Side-chain changes in a minibinder against a PTS sugar transporter subunit IIA

The starting design was a helical minibinder of 65 residues, modelled with its first and third helices against subunit IIA of a PTS sugar transporter from Mycoplasmopsis pullorum.

Target sequence: MVNLRKLVHADSIFLNVDVSDYQDALSFIAQKFYEKGYVEDSERFFKALMYREDVMSTALSGGIALPHGISSTVLKPTLGIFILNTGVDWNALDDQPVNVIFALALNKEDRDLQIDALQELALCSLDNNFLNDLLAAKSADDVLNIFDEIDEKVIF

Starting binder sequence: NKNKKIAKKLLKIIDKKEPAYKDDPEAQEFFKEARKFLNDVLDSDSDDDFEDLILLFIKLLIILN

Predicted starting complex, target first:
């Protein structure tokens, strides 16, 4: 069981993001995590993200993607929230563009956290109110408040 | 329909990736059960499989490393 709110920080939230394609998005994510001190090497983390994407696209449906990387360059477990101005093609299950990115950075020591975090994010994303509130957010505090109110629930 | 389109896409992913796991009995059992579920989705007119399809997608993300 994981509390997603503990992985999200005010400086891991990025609104009004402009990227040209999914590879540009992954590069942007790695650079921002480096700038904020979550990873110590942006290129190594970018390669970890790309490696995972090359195995299988992390874009599910409803306009979201779950890029994730396990790397020794990750300094603390972090969930980044990136809200895009313009959706990007990411070979999603429903073939729709991605507008919201949930980027997960973990060290090898935290590998077991990955499973719980990805499952919880997928279940939250089945709730249209959750995604609509994220898209309407005007500040990092708005996003933090959305995560503060998340309960573990089975979605039917 | 949307569920059948997703199911076909997940089957293609499994077909492509499964040979790399031929010596992993746990992965092989997972692929067998995933294929059974996905084929049932293809034979069904029900719309209530969507959540299970998304959860299978997550399980695939976890297993395919």
């Amino acid at each position: 069981m994981v509390n997603l709110r503990k992985l999200v920080h005010a400086d891991s939230i990025f609104l009004n993001v402009d990227v040209s394609d999914y590879q540009d998005a992954l590069s942007f994510i790695a650079q921002k995590f480096y700038e904020k001190g979550y990873v110590e090497d942006s290129e190594r983390f970018f390669k970890a993200l790309m490696y995972r994407e090359d195995v299988m696209s992390t874009a599910l449906s409803g306009g979201i993607a779950l890029p994730h990387g396990i790397s020794s360059t990750v300094l603390k477990p972090t969930l980044g929230i990136f809200i895009l101005n313009t959706g990007v093609d990411w070979n999603a299950l429903d073939d729709q563009p991605v507008n919201v990115i949930f980027a997960l950075a973990l060290n090898k020591e935290d590998r077991d956290l990955q499973i719980d975090a990805l499952q919880e994010l997928a279940l939250c994303s089945l709730d249209n109110n959750f995604l609509n509130d994220l898209l309407a957010a005007k500040s990092a505090d708005d996003v933090l408040n959305i995560f503060d109110e998340i309960d573990e629930k089975v979605i039917f | 329909n949307k569920n059948k389109k997703i199911a076909k896409k997940l089957l293609k992913i499994i077909d492509k990736k499964e040979p790399a796991y031929k010596d992993d009995p746990e992965a092989q059992e997972f692929f067998k059960e995933a294929r059974k579920f996905l084929n049932d989705v293809l034979d069904s007119d029900s719309d209530d499989d969507f959540e299970d399809l998304i959860l299978l997608f997550i399980k695939l993300l976890i297993i395919l490393n």

The binder's first helix lay along target loops, with Ile6 and Leu10 against target Leu93, Ile13 against target Met56, and Lys5 and Lys9 paired with target Asp95. Its third helix spanned the target loop around Met56 and the helical surface from target Ile115 to Leu126.

Every structure, gain, loss and neutral effect described here was estimated by computation, and none was measured. All mutations were in the binder, and each mutant was built from and compared with the incumbent, the best design up to that point.

The first mutant, p.Phe57Lys, replaced a ring on the third helix that touched target Met56, Thr58, Ala59, Leu60 and Leu93. It came out ahead in the prediction and became the incumbent. The lysine stayed against target Met56, Leu60 and Leu93 and hydrogen-bonded to the backbone of target Ser57 and Ala59. Its hydrocarbon stem probably preserved much of the packing while its amino group satisfied carbonyl oxygens, which a phenyl ring cannot do.

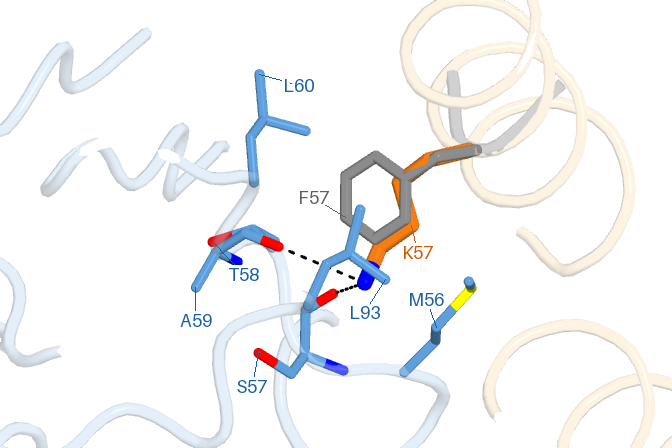
Binder p.Phe57Lys beside target Met56, Ser57, Ala59 and Leu93, with the old side chain gray, the new one orange and target residues blue. Only one of the repeated predictions is pictured each time, with dashes for its possible hydrogen bonds; the discussion ignores those that don't recur across predictions.

In p.Phe50Ala/p.Leu61Val, two third-helix side chains shrank. Phe50 had rested on target Ser61 and Leu126, while Leu61 had touched target Arg52, Met56 and Thr58 and hydrogen-bonded to that arginine through its own backbone. The predicted loss was large, and the binder could not be placed reliably. Removing nonpolar surface at both ends of the helix may have loosened it, though the two effects could not be separated.

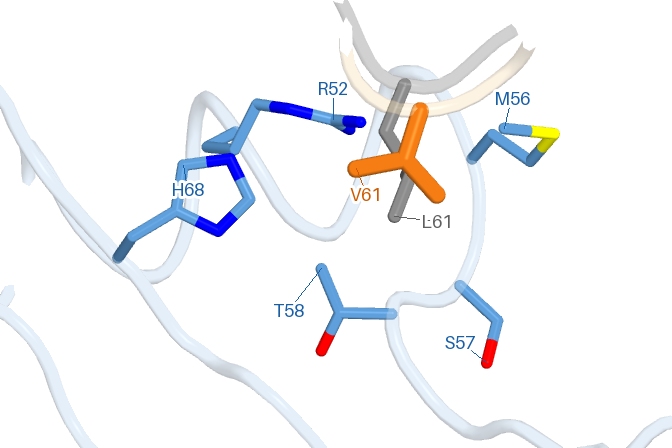
Binder p.Leu61Val near target Arg52, Met56 and Thr58.

Near the amino terminus, p.Lys2Leu altered a residue with no lasting target contact. The prediction was essentially unchanged, and Lys2 stayed. The leucine reached target Asp94, but a nonpolar group presumably had little to offer a carboxylate.

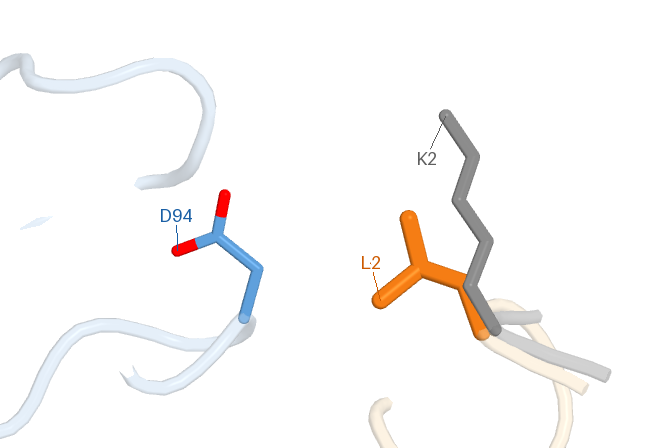
Binder p.Lys2Leu near target Asp94.

The mutant p.Ile6Tyr/p.Lys9Tyr put two rings on the first helix. Both old residues had touched target Leu93, and Lys9 had also formed a salt bridge with target Asp95 and hydrogen bonds to target Asn91 and the Ala92 backbone. The pair was expected to hurt badly, and no dependable binding mode emerged. Crowding, loss of the positive charge, or both could have been responsible.

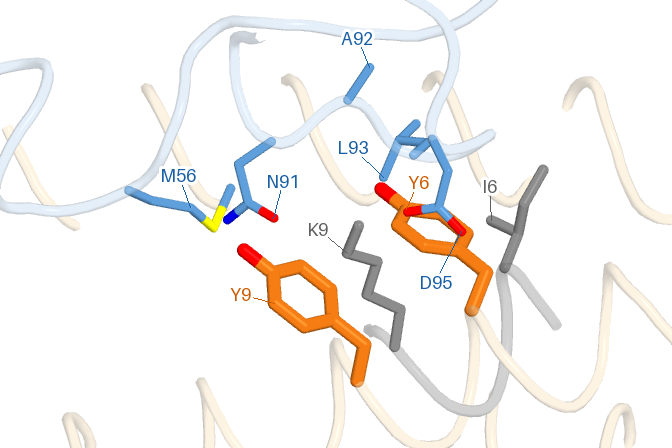
Binder p.Ile6Tyr/p.Lys9Tyr beside target Asn91, Ala92, Leu93 and Asp95.

Next, p.Lys9Tyr/p.Phe50Leu combined the same replacement of Lys9 with a smaller residue where Phe50 met target Ser61 and Leu126. This mutant fell far behind in the prediction, with its position on the target uncertain. The shared tyrosine cast suspicion on position 9 without clearing the leucine.

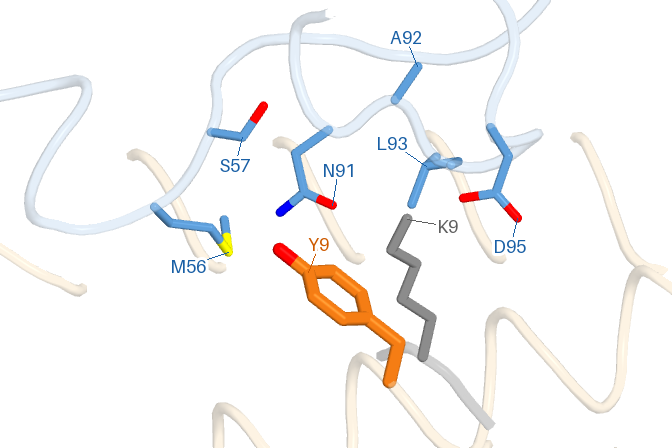
Binder p.Lys9Tyr near target Asn91, Ala92, Leu93 and Asp95.

The single mutation p.Lys9Asn exchanged the partner of target Asn91, Ala92, Leu93 and Asp95 for a short, neutral amide. It was computed to be strongly unfavorable and gave no trustworthy complex. Changing Lys9 alone was thus enough for a large loss. Neither asparagine nor tyrosine offers a positive charge on a long, flexible stem, which was probably what this loop required.

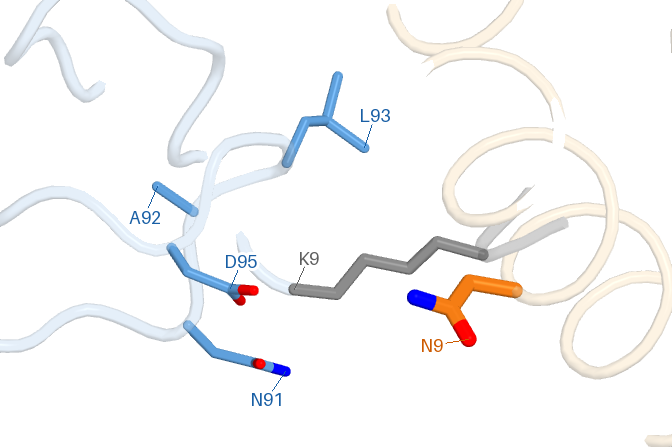
Binder p.Lys9Asn beside target Asn91, Ala92, Leu93 and Asp95.

With p.Phe50Thr/p.Lys57Met, the binder exchanged both the ring against target Ser61 and Leu126 and the amino group bonded to the target's Ser57 and Ala59 backbone. A large predicted loss followed. Thr50 kept only target Leu126, and Met57 touched target Leu60 and Leu93 without the hydrogen bonds. Binder Lys9 and Lys17 also lost hydrogen bonds, to target Asn91 and Val55 respectively. A few new contacts elsewhere apparently could not compensate, and either mutation may have contributed.

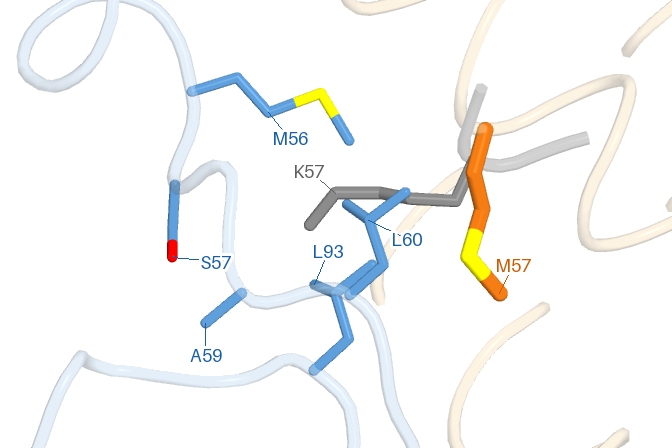
Binder p.Lys57Met among target Met56, Ser57, Ala59, Leu60 and Leu93.

The mutation p.Leu61Ile moved a branch point in the side chain that touched target Arg52, Met56 and Thr58. It was expected to hurt, and Leu61 was retained. Isoleucine kept the backbone hydrogen bond to target Arg52 but no longer lay against that residue, while binder Ile62 and Leu64 picked up contacts. Branching next to the backbone, a feature shared with the earlier valine, may have fitted this site less well.

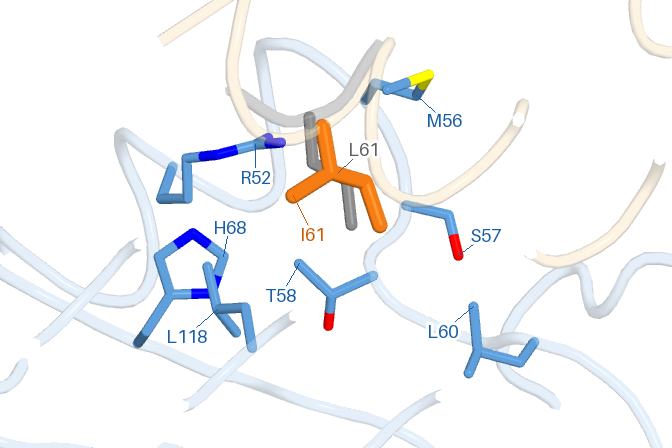
Binder p.Leu61Ile near target Arg52, Met56 and Thr58.

In p.Ile54Val/p.Leu55Val, each residue lost one carbon. Binder Ile54 had leaned on target Leu126, and binder Leu55 on target Leu123. The pair was computed to be highly unfavorable, leaving the docking unresolved. Shorter reach toward the target helix was a plausible cause, as was valine's modest tendency to form helices.

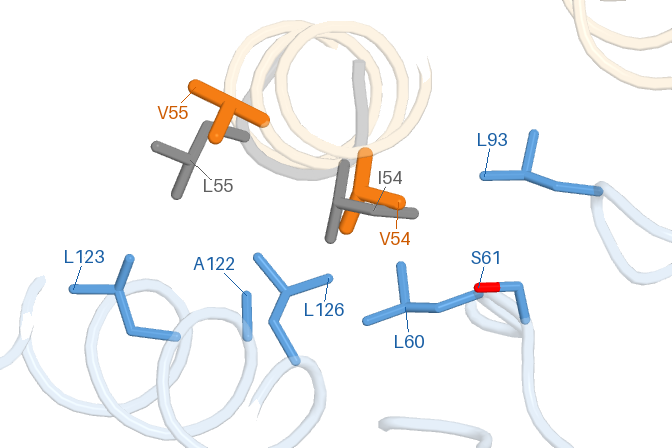
Binder p.Ile54Val/p.Leu55Val facing target Ala122, Leu123 and Leu126.

In the binder's tail, p.Leu64Met changed a residue that only grazed target Arg52, Val55 and Met56. It came out behind in the prediction. The methionine did settle against target Met56, so the contacts did not explain the loss.

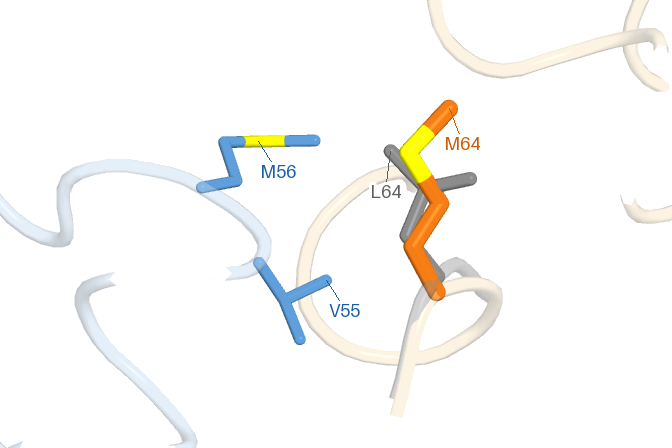
Binder p.Leu64Met near target Val55 and Met56.

The mutant p.Ile6Phe/p.Ile13Phe enlarged the first-helix residues that met target Leu93 and Met56, respectively. The predicted loss was severe, with no convincing placement of the binder. One or both rings may have been too bulky, consistent with the earlier mutant carrying tyrosine at position 6, although neither position was changed alone.

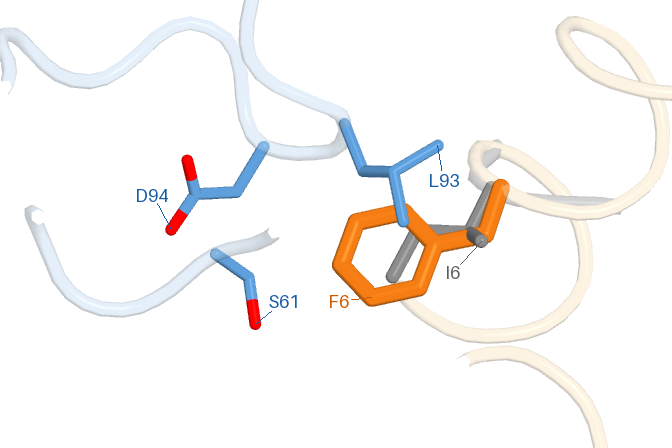
Binder p.Ile6Phe near target Ser61, Leu93 and Asp94.

On the same helix, p.Leu10Ile swapped another neighbor of target Leu93 for its isomer. This was computed to be unfavorable. Ile10 still touched target Leu93, and the contacts offered no clear reason, though a different shape could have disturbed the binder's own packing.

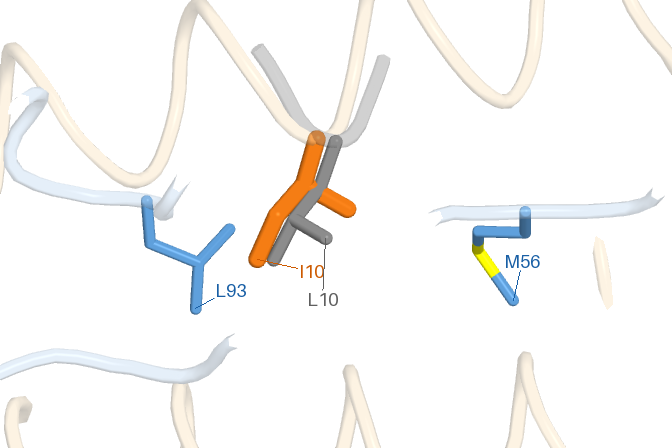
Binder p.Leu10Ile beside target Met56 and Leu93.

The pair p.Lys17Asn/p.Glu51Trp shortened a lysine that hydrogen-bonded to the backbone of target Val55 and put a large ring where Glu51 touched target Leu126. It came out far behind in the prediction, and the model found no reliable arrangement. Asparagine may have fallen short of the backbone, or tryptophan may have crowded the target helix.

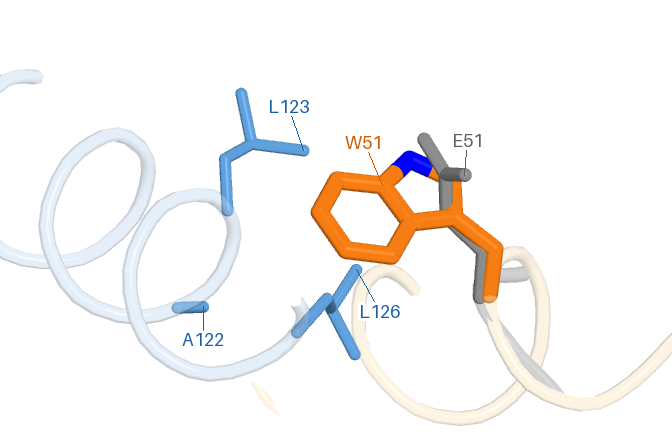
Binder p.Glu51Trp, laid onto the incumbent's pose, near target Ala122, Leu123 and Leu126.

In p.Lys57Tyr/p.Leu60Phe, rings replaced the lysine bonded to the target's Ser57 and Ala59 backbone and a binder leucine resting on target Met56. The result was a predicted loss. Tyr57 kept the nonpolar contacts and the bond to target Ser57 but missed Ala59, while Phe60 stayed on target Met56. Binder Leu10 parted from target Leu93. The missing bond fitted a preference for lysine at position 57, but the bulk of either ring could also have mattered.

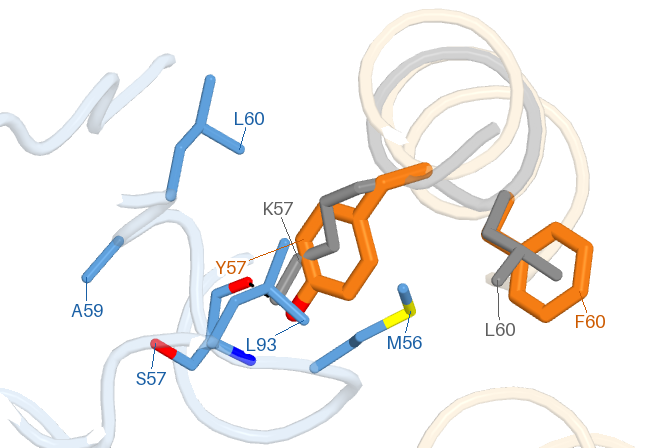
Binder p.Lys57Tyr/p.Leu60Phe around target Met56, Ser57, Ala59, Leu60 and Leu93.

The mutation p.Ile54Thr placed a smaller, polar residue where isoleucine met target Leu126. It was expected to hurt considerably. Thr54 still touched that leucine, and binder Lys9 traded its hydrogen bond to target Asn91 for one to the target's Leu93 backbone. Together with the earlier valine pair, this suggested that position 54 needed isoleucine's full nonpolar volume.

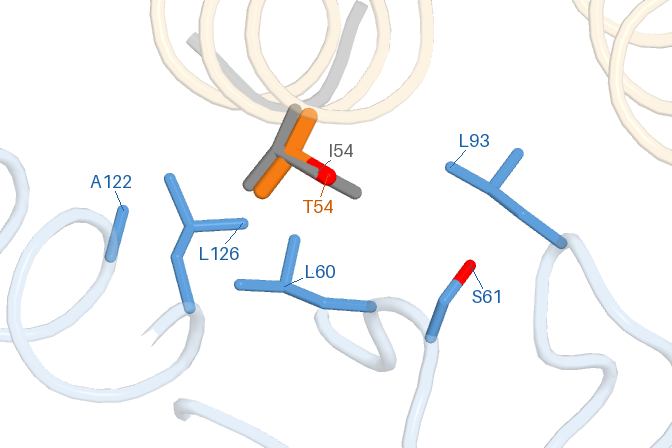
Binder p.Ile54Thr near target Leu60, Ala122 and Leu126.

The mutant p.Glu51Arg/p.Lys59Arg reversed the charge of a residue touching target Leu126 and changed a lysine with no persistent target contact. It was computed to be favorable and became the incumbent. Arg51 reached both target Leu123 and Leu126, whereas Arg59 stayed clear of the interface. The longer stem at position 51 may have covered those leucines better, but neither mutation was isolated, and effects within the binder were also possible.

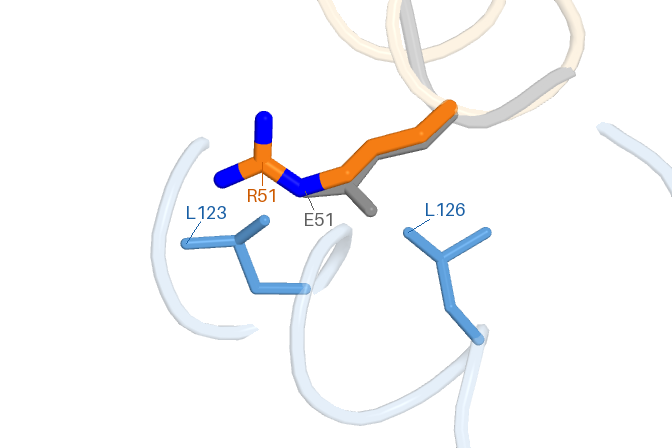
Binder p.Glu51Arg beside target Leu123 and Leu126.

The mutations p.Lys5Leu/p.Asn65Gln lay near opposite ends of the chain. In this incumbent Lys5 had no stable target contact, and Asn65 only brushed target Tyr51, Arg52 and Val55. The predicted effect was neutral, and neither was kept. Leu5 skimmed target Leu93, Asp94 and Asp95, while Gln65 hydrogen-bonded to target Gln114 and, through its own backbone, to target Tyr51. Bonds at a mobile terminus may have been worth little, or the two mutations may have offset each other.

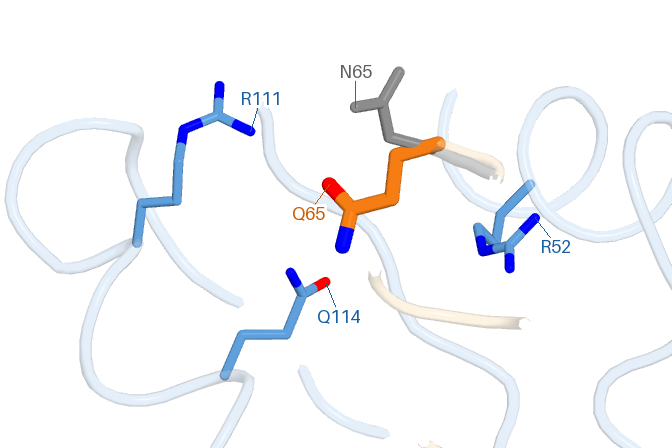
Binder p.Asn65Gln near target Arg52, Arg111 and Gln114.

In p.Leu55Met/p.Leu64Ile, one binder leucine had rested on target Leu123, and the other had lightly met target Arg52, Val55 and Met56. The pair brought a predicted gain and became the incumbent. Met55 spread across target Gln119, Ala122 and Leu123. Ile64 lay against target Met56 and hydrogen-bonded through its own backbone to target Arg52, and binder Lys5 regained its salt bridge with target Asp95. A closer fit at either site could have explained the gain.

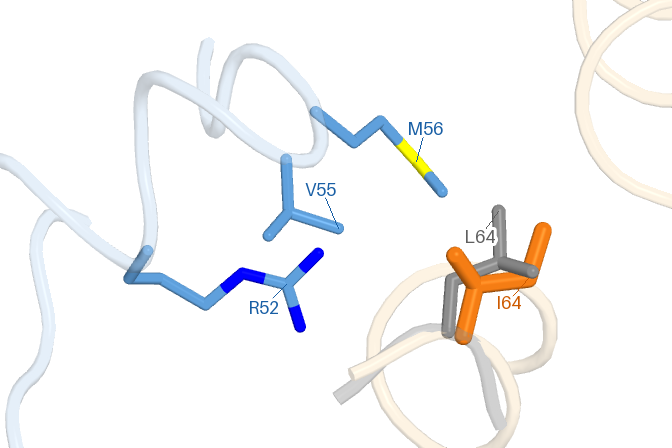
Binder p.Leu64Ile beside target Arg52, Val55 and Met56.

That mutant was the best design overall. Carrying p.Glu51Arg/p.Leu55Met/p.Phe57Lys/p.Lys59Arg/p.Leu64Ile, it came out far ahead of the start in the prediction, with a confidently modelled interface.

Final binder sequence: NKNKKIAKKLLKIIDKKEPAYKDDPEAQEFFKEARKFLNDVLDSDSDDDFRDLIMLKIRLLIIIN

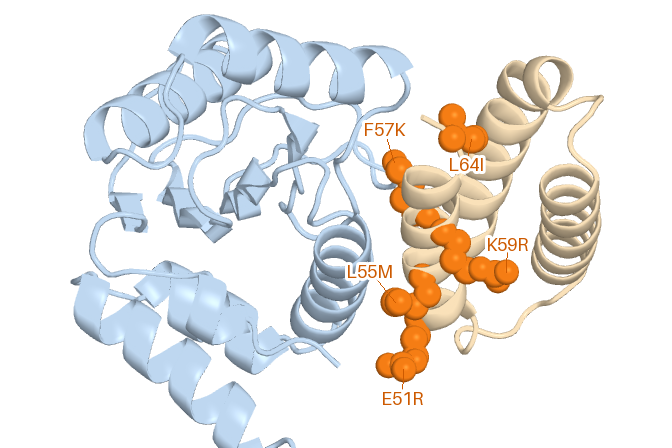
The whole final complex, with the target pale blue, the binder pale orange and the side chains that differ from the start as orange spheres.

Against this target, the predictions favored a closely fitted nonpolar interface with lysines reaching into the target's loops. The clearest preferences, each supported by a single mutation, were for binder Lys9 at target Ala92 and Asp95, Lys57 at the target's Ser57 and Ala59 backbone, and Ile54 against target Leu126. Leucine was preferred to isoleucine at binder positions 10 and 61, facing target Leu93 and Met56, respectively.

The remaining preferences rested on paired mutations and were less certain. The predictions favored keeping binder Ile6, Ile13, Lys17, Phe50 and Leu60, with long, flexible Arg51 and Met55 over the target helix and Ile64 beside target Met56. Binder Ile58 and Ile62 also covered that helix but were never varied. The changes to avoid, as modelled, were removing the charge at position 9, shrinking the nonpolar side chains of the third helix, and adding aromatic bulk to the first helix's contact face. Extra contacts at the very ends of the chain brought no predicted benefit.